Engineer: The target is an archaeal co-chaperone DjlA N-terminal domain-containing protein: MLHDIIHDMEPDERFRYAQLLGHLASVDNNISRVEMAFYEQRLGATLLAPERREQLRAQLNQTLNLDTHLAKMKPRSIKMALRDICLMTMADREIDDSERAVLHKVAQAAGLSASHVDNLLKWTIKGFHWMQEGYDALDIYPGLS

The starting minibinder has 78 residues: WRRKDIRIFLFWLMWEFIDTIRRLRRLLDEEDDDDDDDDGSSGGRSRETRRYLRDLLRDLERDFRRVLRIIEEILREA

Backbone model:
Amino acid sequence: MLHDIIHDMEPDERFRYAQLLGHLASVDNNISRVEMAFYEQRLGATLLAPERREQLRAQLNQTLNLDTHLAKMKPRSIKMALRDICLMTMADREIDDSERAVLHKVAQAAGLSASHVDNLLKWTIKGFHWMQEGYDALDIYPGLS
Amino acid sequence: WRRKDIRIFLFWLMWEFIDTIRRLRRLLDEEDDDDDDDDGSSGGRSRETRRYLRDLLRDLERDFRRVLRIIEEILREA
């Protein structure tokens, strides 16, 4: 299981983290079902009240002013959203150059370089391959069906 | 990225949901195990916190069941 600092954040920090994650996930007003499932897990992990989590779901269809929003966030909250968008998008698609540029802008707001974003994306691919290799090495498969 | 990899991702995601539920249950157990009763200075706040956590747990379990149905649909289409 991955380390998660969301429980150390104040409720408003967790809310702003989730707003950013949702914005990044729905960059073209489309969120895949896999991405939505991941987003729902992150909403649950916030432990925010049901009303606040419903507000976050409703905002997925709304425009966010990215620069204004990032200015309100602590760097740790931006970093967690950045980590989670990398995990979310690598699960079901590759990131194109325009999406990378958005992630670089987000990283810069947290004091991270473009190379940090590239390293996060590489880390995500390695993580999924690592899990795959473990199951393959033991001939053990997940029991989802 | 392949369909085989998506199954591993979805299995991992279910574990993260389980972990969230377990964390909330531990928070509930800490509130129930606290020997502070109503003659303590913060009894009203403790009862309200326990009620909030129970309602949150019920709501999160409902969310988890909904997400599980989505995962099952994705896997059926593979």
């Amino acid at each position: 299981m991955l380390h998660d600092i969301i429980h150390d954040m104040e409720p408003d920090e967790r809310f702003r983290y989730a707003q950013l994650l949702g914005h990044l996930a729905s960059v073209d007003n489309n969120i895949s079902r896999v991405e939505m499932a991941f987003y729902e897990q992150r909403l649950g992990a916030t432990l925010l009240a049901p009303e606040r989590r419903e507000q976050l779901r409703a905002q997925l269809n709304q425009t966010l002013n990215l620069d204004t929003h990032l200015a309100k966030m602590k760097p740790r909250s931006i970093k967690m959203a950045l980590r989670d968008i990398c995990l979310m998008t690598m699960a079901d698609r590759e990131i194109d150059d325009s999406e990378r540029a958005v992630l670089h802008k987000v990283a810069q707001a947290a004091g991270l370089s473009a190379s940090h974003v590239d390293n996060l994306l590489k880390w995500t691919i390695k993580g999924f391959h690592w899990m795959q290799e473990g199951y393959d090495a033991l001939d053990i498969y997940p029991g989802l069906s | 990225w392949r369909r085989k990899d998506i199954r591993i991702f979805l299995f991992w995601l279910m574990w993260e949901f389980i972990d969230t539920i377990r964390r909330l249950r531990r928070l509930l157990d800490e509130e129930d195990d606290d020997d502070d009763d109503d003659d303590g200075s913060s009894g009203g706040r403790s009862r309200e916190t326990r009620r909030y956590l129970r309602d949150l747990l019920r709501d999160l379990e409902r969310d988890f069941r909904r997400v599980l149905r989505i995962i099952e649909e994705i896997l059926r289409e593979a």

Where do they meet?

Analyst: The binder's first helix lies against target Phe38, Gln41 and the stretch from Phe128 to Leu144. Its second runs past target Arg33, Glu40, Leu47 and Arg53. All structures and binding effects here come from computation, not measurement. Each variant swaps binder residues in the incumbent, the best design so far.

Engineer: True or false: Glu16 to Ala, Asp63 to Glu and Leu75 to Ala strengthen binding.

Analyst: False; predicted binding is essentially unchanged, so the incumbent stays. Glu63 keeps the salt bridges to target Arg53 and Arg57, and Ala16 keeps the backbone hydrogen bond to target Gln41. Ala75 nearly loses target Leu144, suggesting that contact is dispensable.

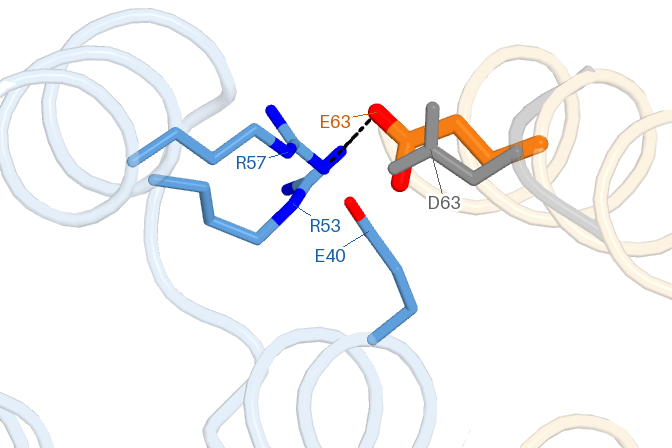
Asp63 to Glu, old side chain gray and new orange, with target Glu40, Arg53 and Arg57 in blue. In every panel, a dashed line is a polar contact in that particular model; the text counts only contacts that most of the models share.

Engineer: Would Lys4 to Thr, Phe17 to Arg and Arg66 to Tyr bind better or worse?

Analyst: Far worse, by prediction. The original residues bridge to target Asp136 and Glu40 and pack against Glu40 and Gln41. The variant has no reliable placement, so its contacts are unknown.

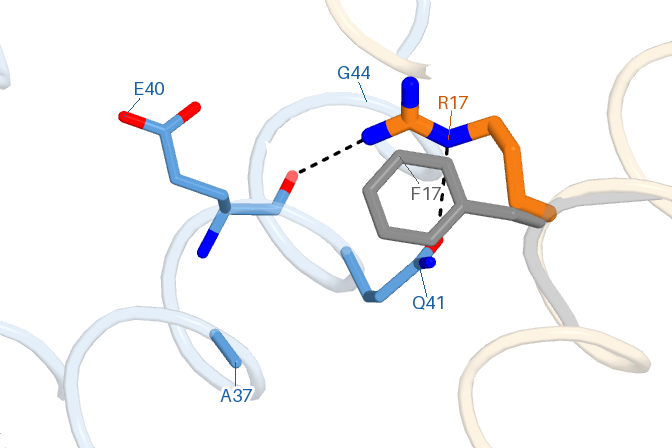
Phe17 to Arg, with target Glu40 and Gln41.

Engineer: Are Phe11 to Ala, Arg66 to Tyr and Leu75 to Val neutral together?

Analyst: No, they're predicted to be detrimental. Ala11 keeps target Pro142 but loses Leu144, which Val75 still touches, and Tyr66 gives up the salt bridge to target Glu40. Reduced hydrophobic cover may contribute.

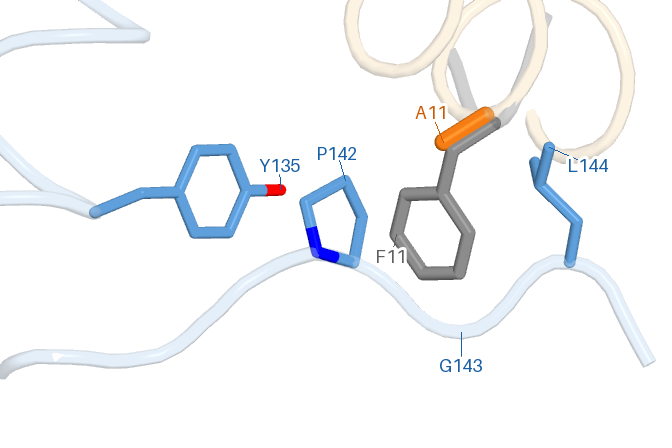
Phe11 to Ala, with target Pro142 and Leu144.

Engineer: Would Ile8 to Val, Arg23 to Ile and Glu77 to Asp disrupt binding?

Analyst: Yes, modelled binding is badly disrupted. Ile23 cannot hydrogen-bond to target His7 as arginine does. Val8 and Asp77 keep their partners, so the contacts only partly explain the drop.

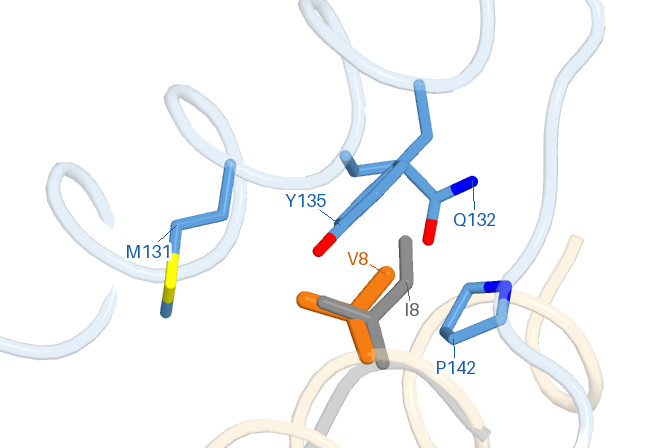
Ile8 to Val, with target Met131, Gln132 and Tyr135.

Engineer: What would you expect from Ile8 to Lys, Leu13 to Val and Arg23 to Trp?

Analyst: I'd expect much weaker binding. Lys8 trades packing on target Met131 and Gln132 for a salt bridge to Asp136. Val13 loses target Ala37, and Trp23 leaves target His7 for Leu47. The new contacts apparently don't compensate.

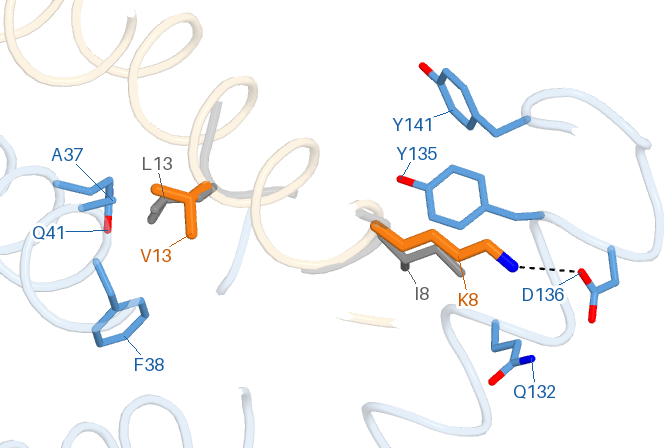
Ile8 to Lys and Leu13 to Val, with target Ala37, Tyr135 and Asp136.

Engineer: Do Leu27 to Ala, Tyr52 to Asn and Leu75 to Phe make the association less stable?

Analyst: Yes, far less stable in the prediction. Tyr52 hydrogen-bonds to the target backbone at Leu47 and Ala49, which the shorter asparagine probably cannot reach. Hydrogen bonds to target Gln41 also disappear.

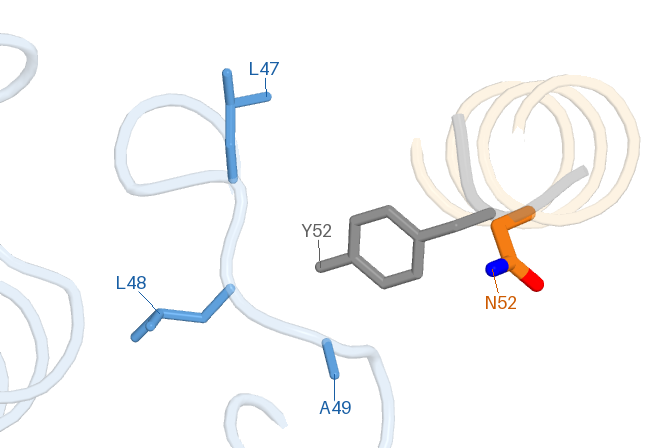
Tyr52 to Asn, with target Leu47 and Ala49.

Engineer: True or false: Trp1 to Tyr, Arg7 to Leu and Trp12 to Gln strengthen binding.

Analyst: False; computed binding gets far weaker, with no dependable pose. Trp12 rests on target Leu2 and Phe38, a nonpolar surface that glutamine may suit poorly, though the other swaps could contribute.

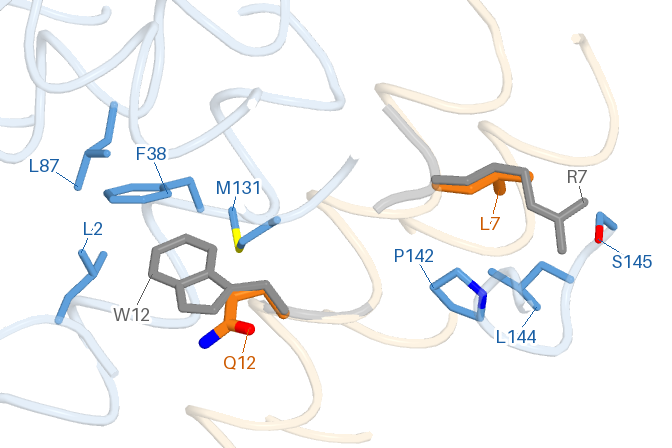
Trp12 to Gln and Arg7 to Leu, with target Leu2, Phe38 and Pro142.

Engineer: Would Glu16 to Phe, Leu56 to Asn and Ile74 to Val bind better or worse?

Analyst: Far worse, as modelled, and the placement is uncertain. Leu56 sits against target Leu47, so a polar replacement is one possible cause.

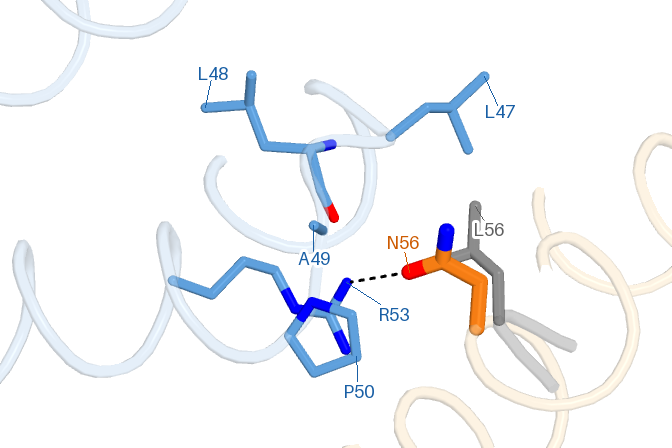
Leu56 to Asn, with target Leu47 and Pro50.

Engineer: Are Trp1 to Ser, Leu13 to Thr and Ile74 to Val neutral?

Analyst: No, they're predicted to be beneficial, and this becomes the incumbent. Ser1 releases target Ala91 and Asp92, Thr13 loses target Ala37, and Val74 loses target Val34. Hydrogen bonds to target Gln41 go too. However, binder Phe9 gains target Leu87 and binder Ile70 gains target Arg33, so smaller side chains may let the helices settle differently.

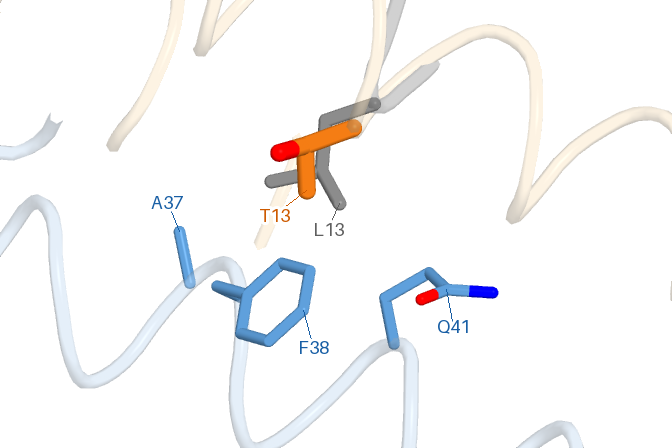
Leu13 to Thr, with target Ala37, Phe38 and Gln41.

Engineer: Would binder Gly44 to Glu, Thr49 to Tyr and Ile70 to Leu disrupt binding?

Analyst: No, predicted binding looks undisturbed, and the incumbent stays. Binder positions 44 and 49 make no lasting contact before or after. Leu70 adds target Met36 and Ala37 to Arg33, without evident benefit.

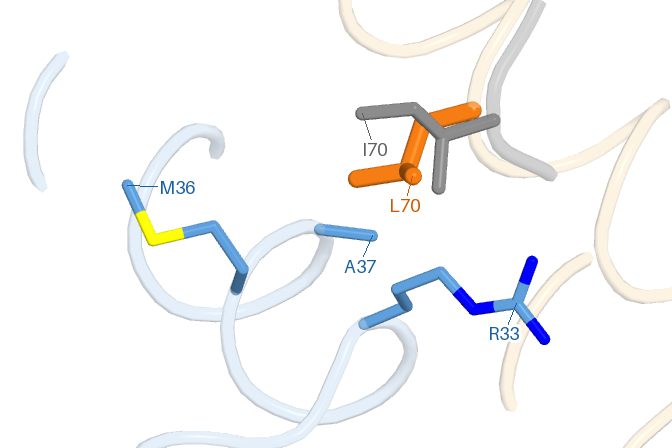
Ile70 to Leu, with target Arg33, Met36 and Ala37.

Engineer: What would you expect from Lys4 to Arg, Ile8 to Leu and Glu16 to Arg?

Analyst: Weaker binding is expected. Arg4 bridges to target Asp136, but Leu8 loses target Phe128. Arg16 also brings positive charge near target Arg42 and Arg83, which probably repel it.

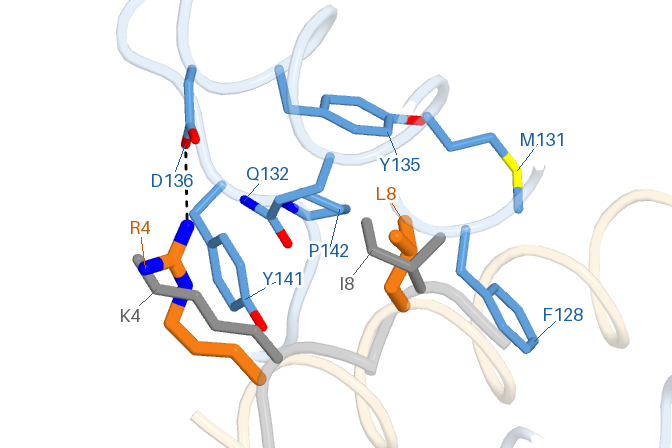
Ile8 to Leu and Lys4 to Arg, with target Phe128 and Asp136.

Engineer: Do Arg23 to Gln, Leu75 to Val and Glu77 to Tyr make the association less stable?

Analyst: Yes, computed stability falls sharply. Gln23 only grazes target His7, where arginine packs, and Tyr77 loses the salt bridge to target Arg33. Binder Ile8 also slips off target Phe128, so the cause isn't isolated.

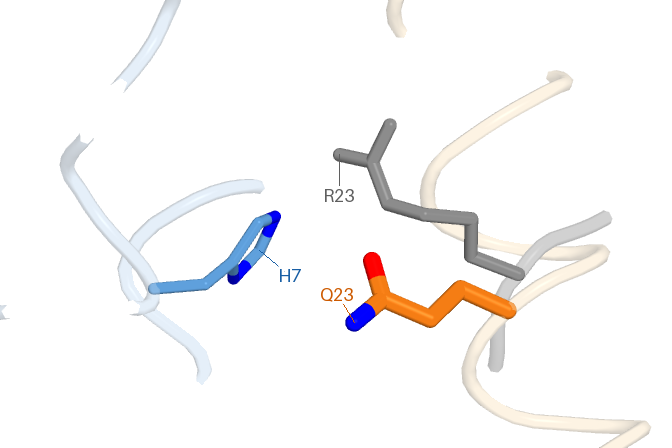
Arg23 to Gln, with target His7.

Engineer: True or false: Ile6 to Leu, Arg7 to Glu and Ile8 to Lys strengthen binding.

Analyst: False; predicted binding gets weaker. Leu6 moves from target Asp92 to Val34, and Glu7 loses target Tyr141. Lys8 again bridges to target Asp136 but loses Met131 and Tyr135, a patch that seems to prefer isoleucine.

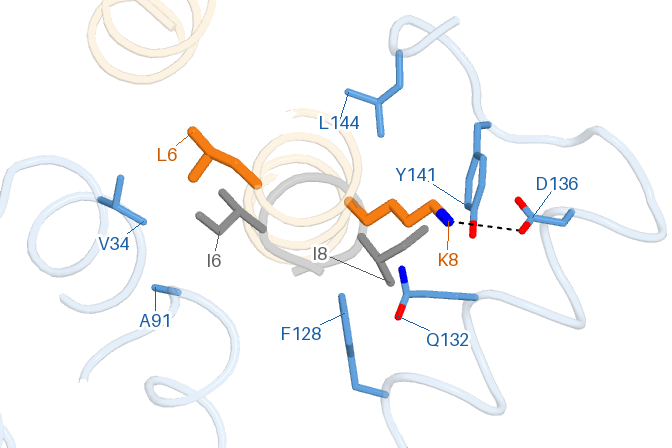
Ile8 to Lys and Ile6 to Leu, with target Val34, Phe128 and Asp136.

Engineer: Would Phe17 to Gln, Thr20 to Asn and Arg66 to Tyr bind better or worse?

Analyst: Far worse, by prediction. Gln17 keeps target Gln41, Asn20 gains a hydrogen bond to its backbone, and Tyr66 packs against target Glu40 instead of bridging to it. Binder Phe9 loses target Leu87, but these mixed changes don't explain so large a fall.

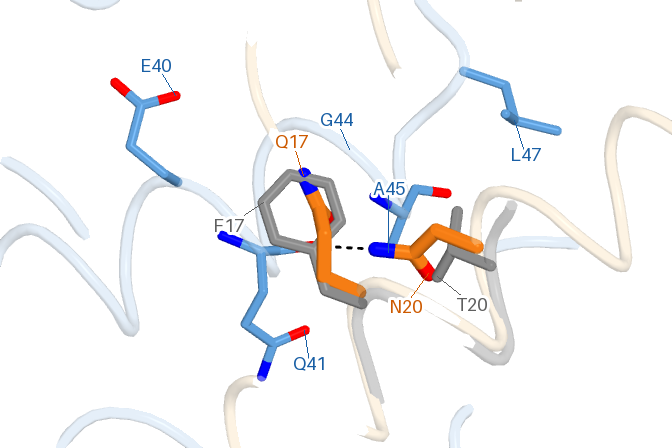
Thr20 to Asn and Phe17 to Gln, with target Gln41, Gly44 and Ala45.

Engineer: Are Phe11 to Val, Trp12 to Thr and Leu60 to Trp neutral?

Analyst: No, they're modelled as highly detrimental, with no trustworthy pose. Trp12 spans target Met1, Phe38, Leu87 and Phe128, probably too much surface for threonine. Trp60 might also crowd target Gly44.

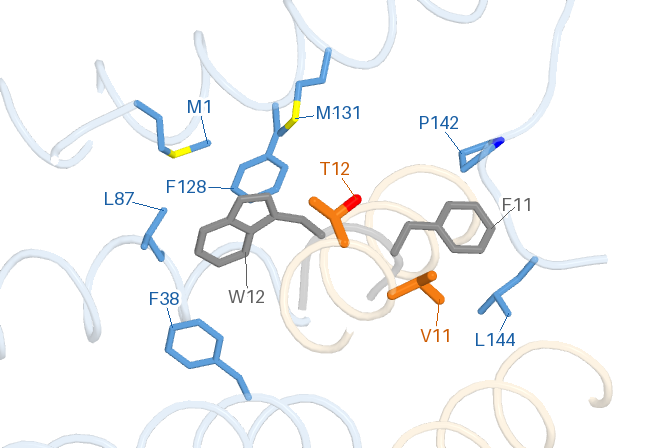
Trp12 to Thr and Phe11 to Val, overlaid on the incumbent's pose, with target Phe38, Leu87 and Pro142.

Engineer: Would Trp15 to Tyr, Val74 to Ala and Glu77 to Met disrupt binding?

Analyst: No, computed binding looks undisturbed, and the incumbent stays. Ala74 and Met77 only brush target Arg33, while binder Glu73 now packs against it. The Glu77 salt bridge therefore seems dispensable.

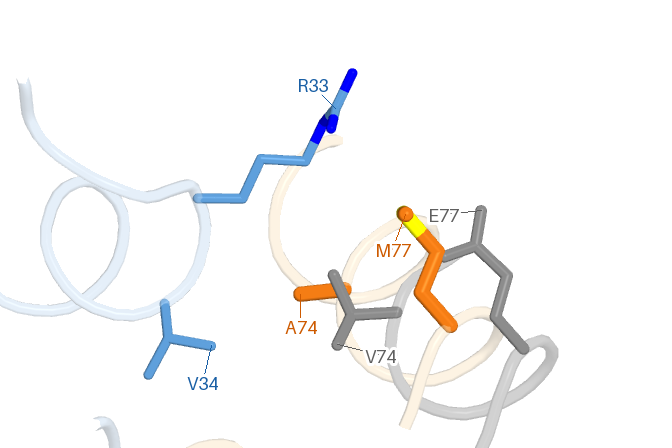
Val74 to Ala and Glu77 to Met, with target Arg33 and Val34.

Engineer: What would you expect from Asp5 to Ile, Asp59 to Ser and Arg66 to Tyr?

Analyst: Stronger predicted binding, making this the incumbent. Position 5 moves from target Met90 onto Ala91 and Phe128, a nonpolar patch that plausibly favors isoleucine. Ser59 replaces a salt bridge to target Arg53 with a hydrogen bond, and Tyr66 replaces one to target Glu40 with packing. No swap earns the credit alone.

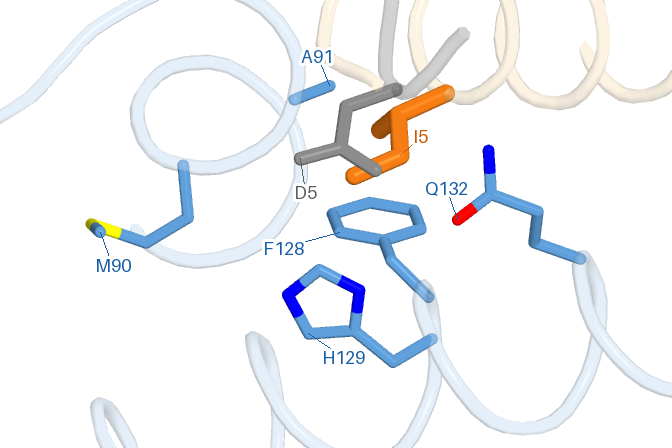
Asp5 to Ile, with target Met90, Ala91 and Phe128.

Engineer: Which design is best overall?

Analyst: This incumbent, predicted to bind far better than the start, with a confidently modelled interface. It carries Ser1, Ile5, Thr13, Ser59, Tyr66 and Val74: SRRKIIRIFLFWTMWEFIDTIRRLRRLLDEEDDDDDDDDGSSGGRSRETRRYLRDLLRSLERDFRYVLRIIEEVLREA

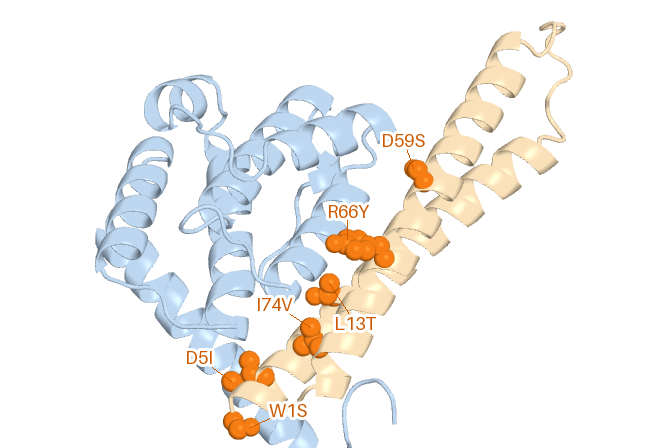
The final complex, target pale blue and binder pale orange, with side chains changed from the start as orange spheres.

Engineer: What does this target want from a binder?

Analyst: Grouped swaps leave individual roles tentative, but the predictions favor a hydrophobic face on the first helix. Binder Ile5, Ile8, Phe9 and Trp12 cover target Phe38, Leu87, Ala91, Phe128 and Met131, while binder Phe11 meets target Pro142. They also favor keeping binder Arg23 at target His7 and binder Leu56 at target Leu47, with an acid at binder position 63 facing target Arg53 and Arg57.

Binder positions 1, 13, 74 and 75 can accept smaller side chains. The predictions argue against removing the binder's aromatics at 11, 12, 17 or 52, replacing its Ile8, or placing positive charge at 16. An added salt bridge doesn't appear to repay lost hydrophobic packing.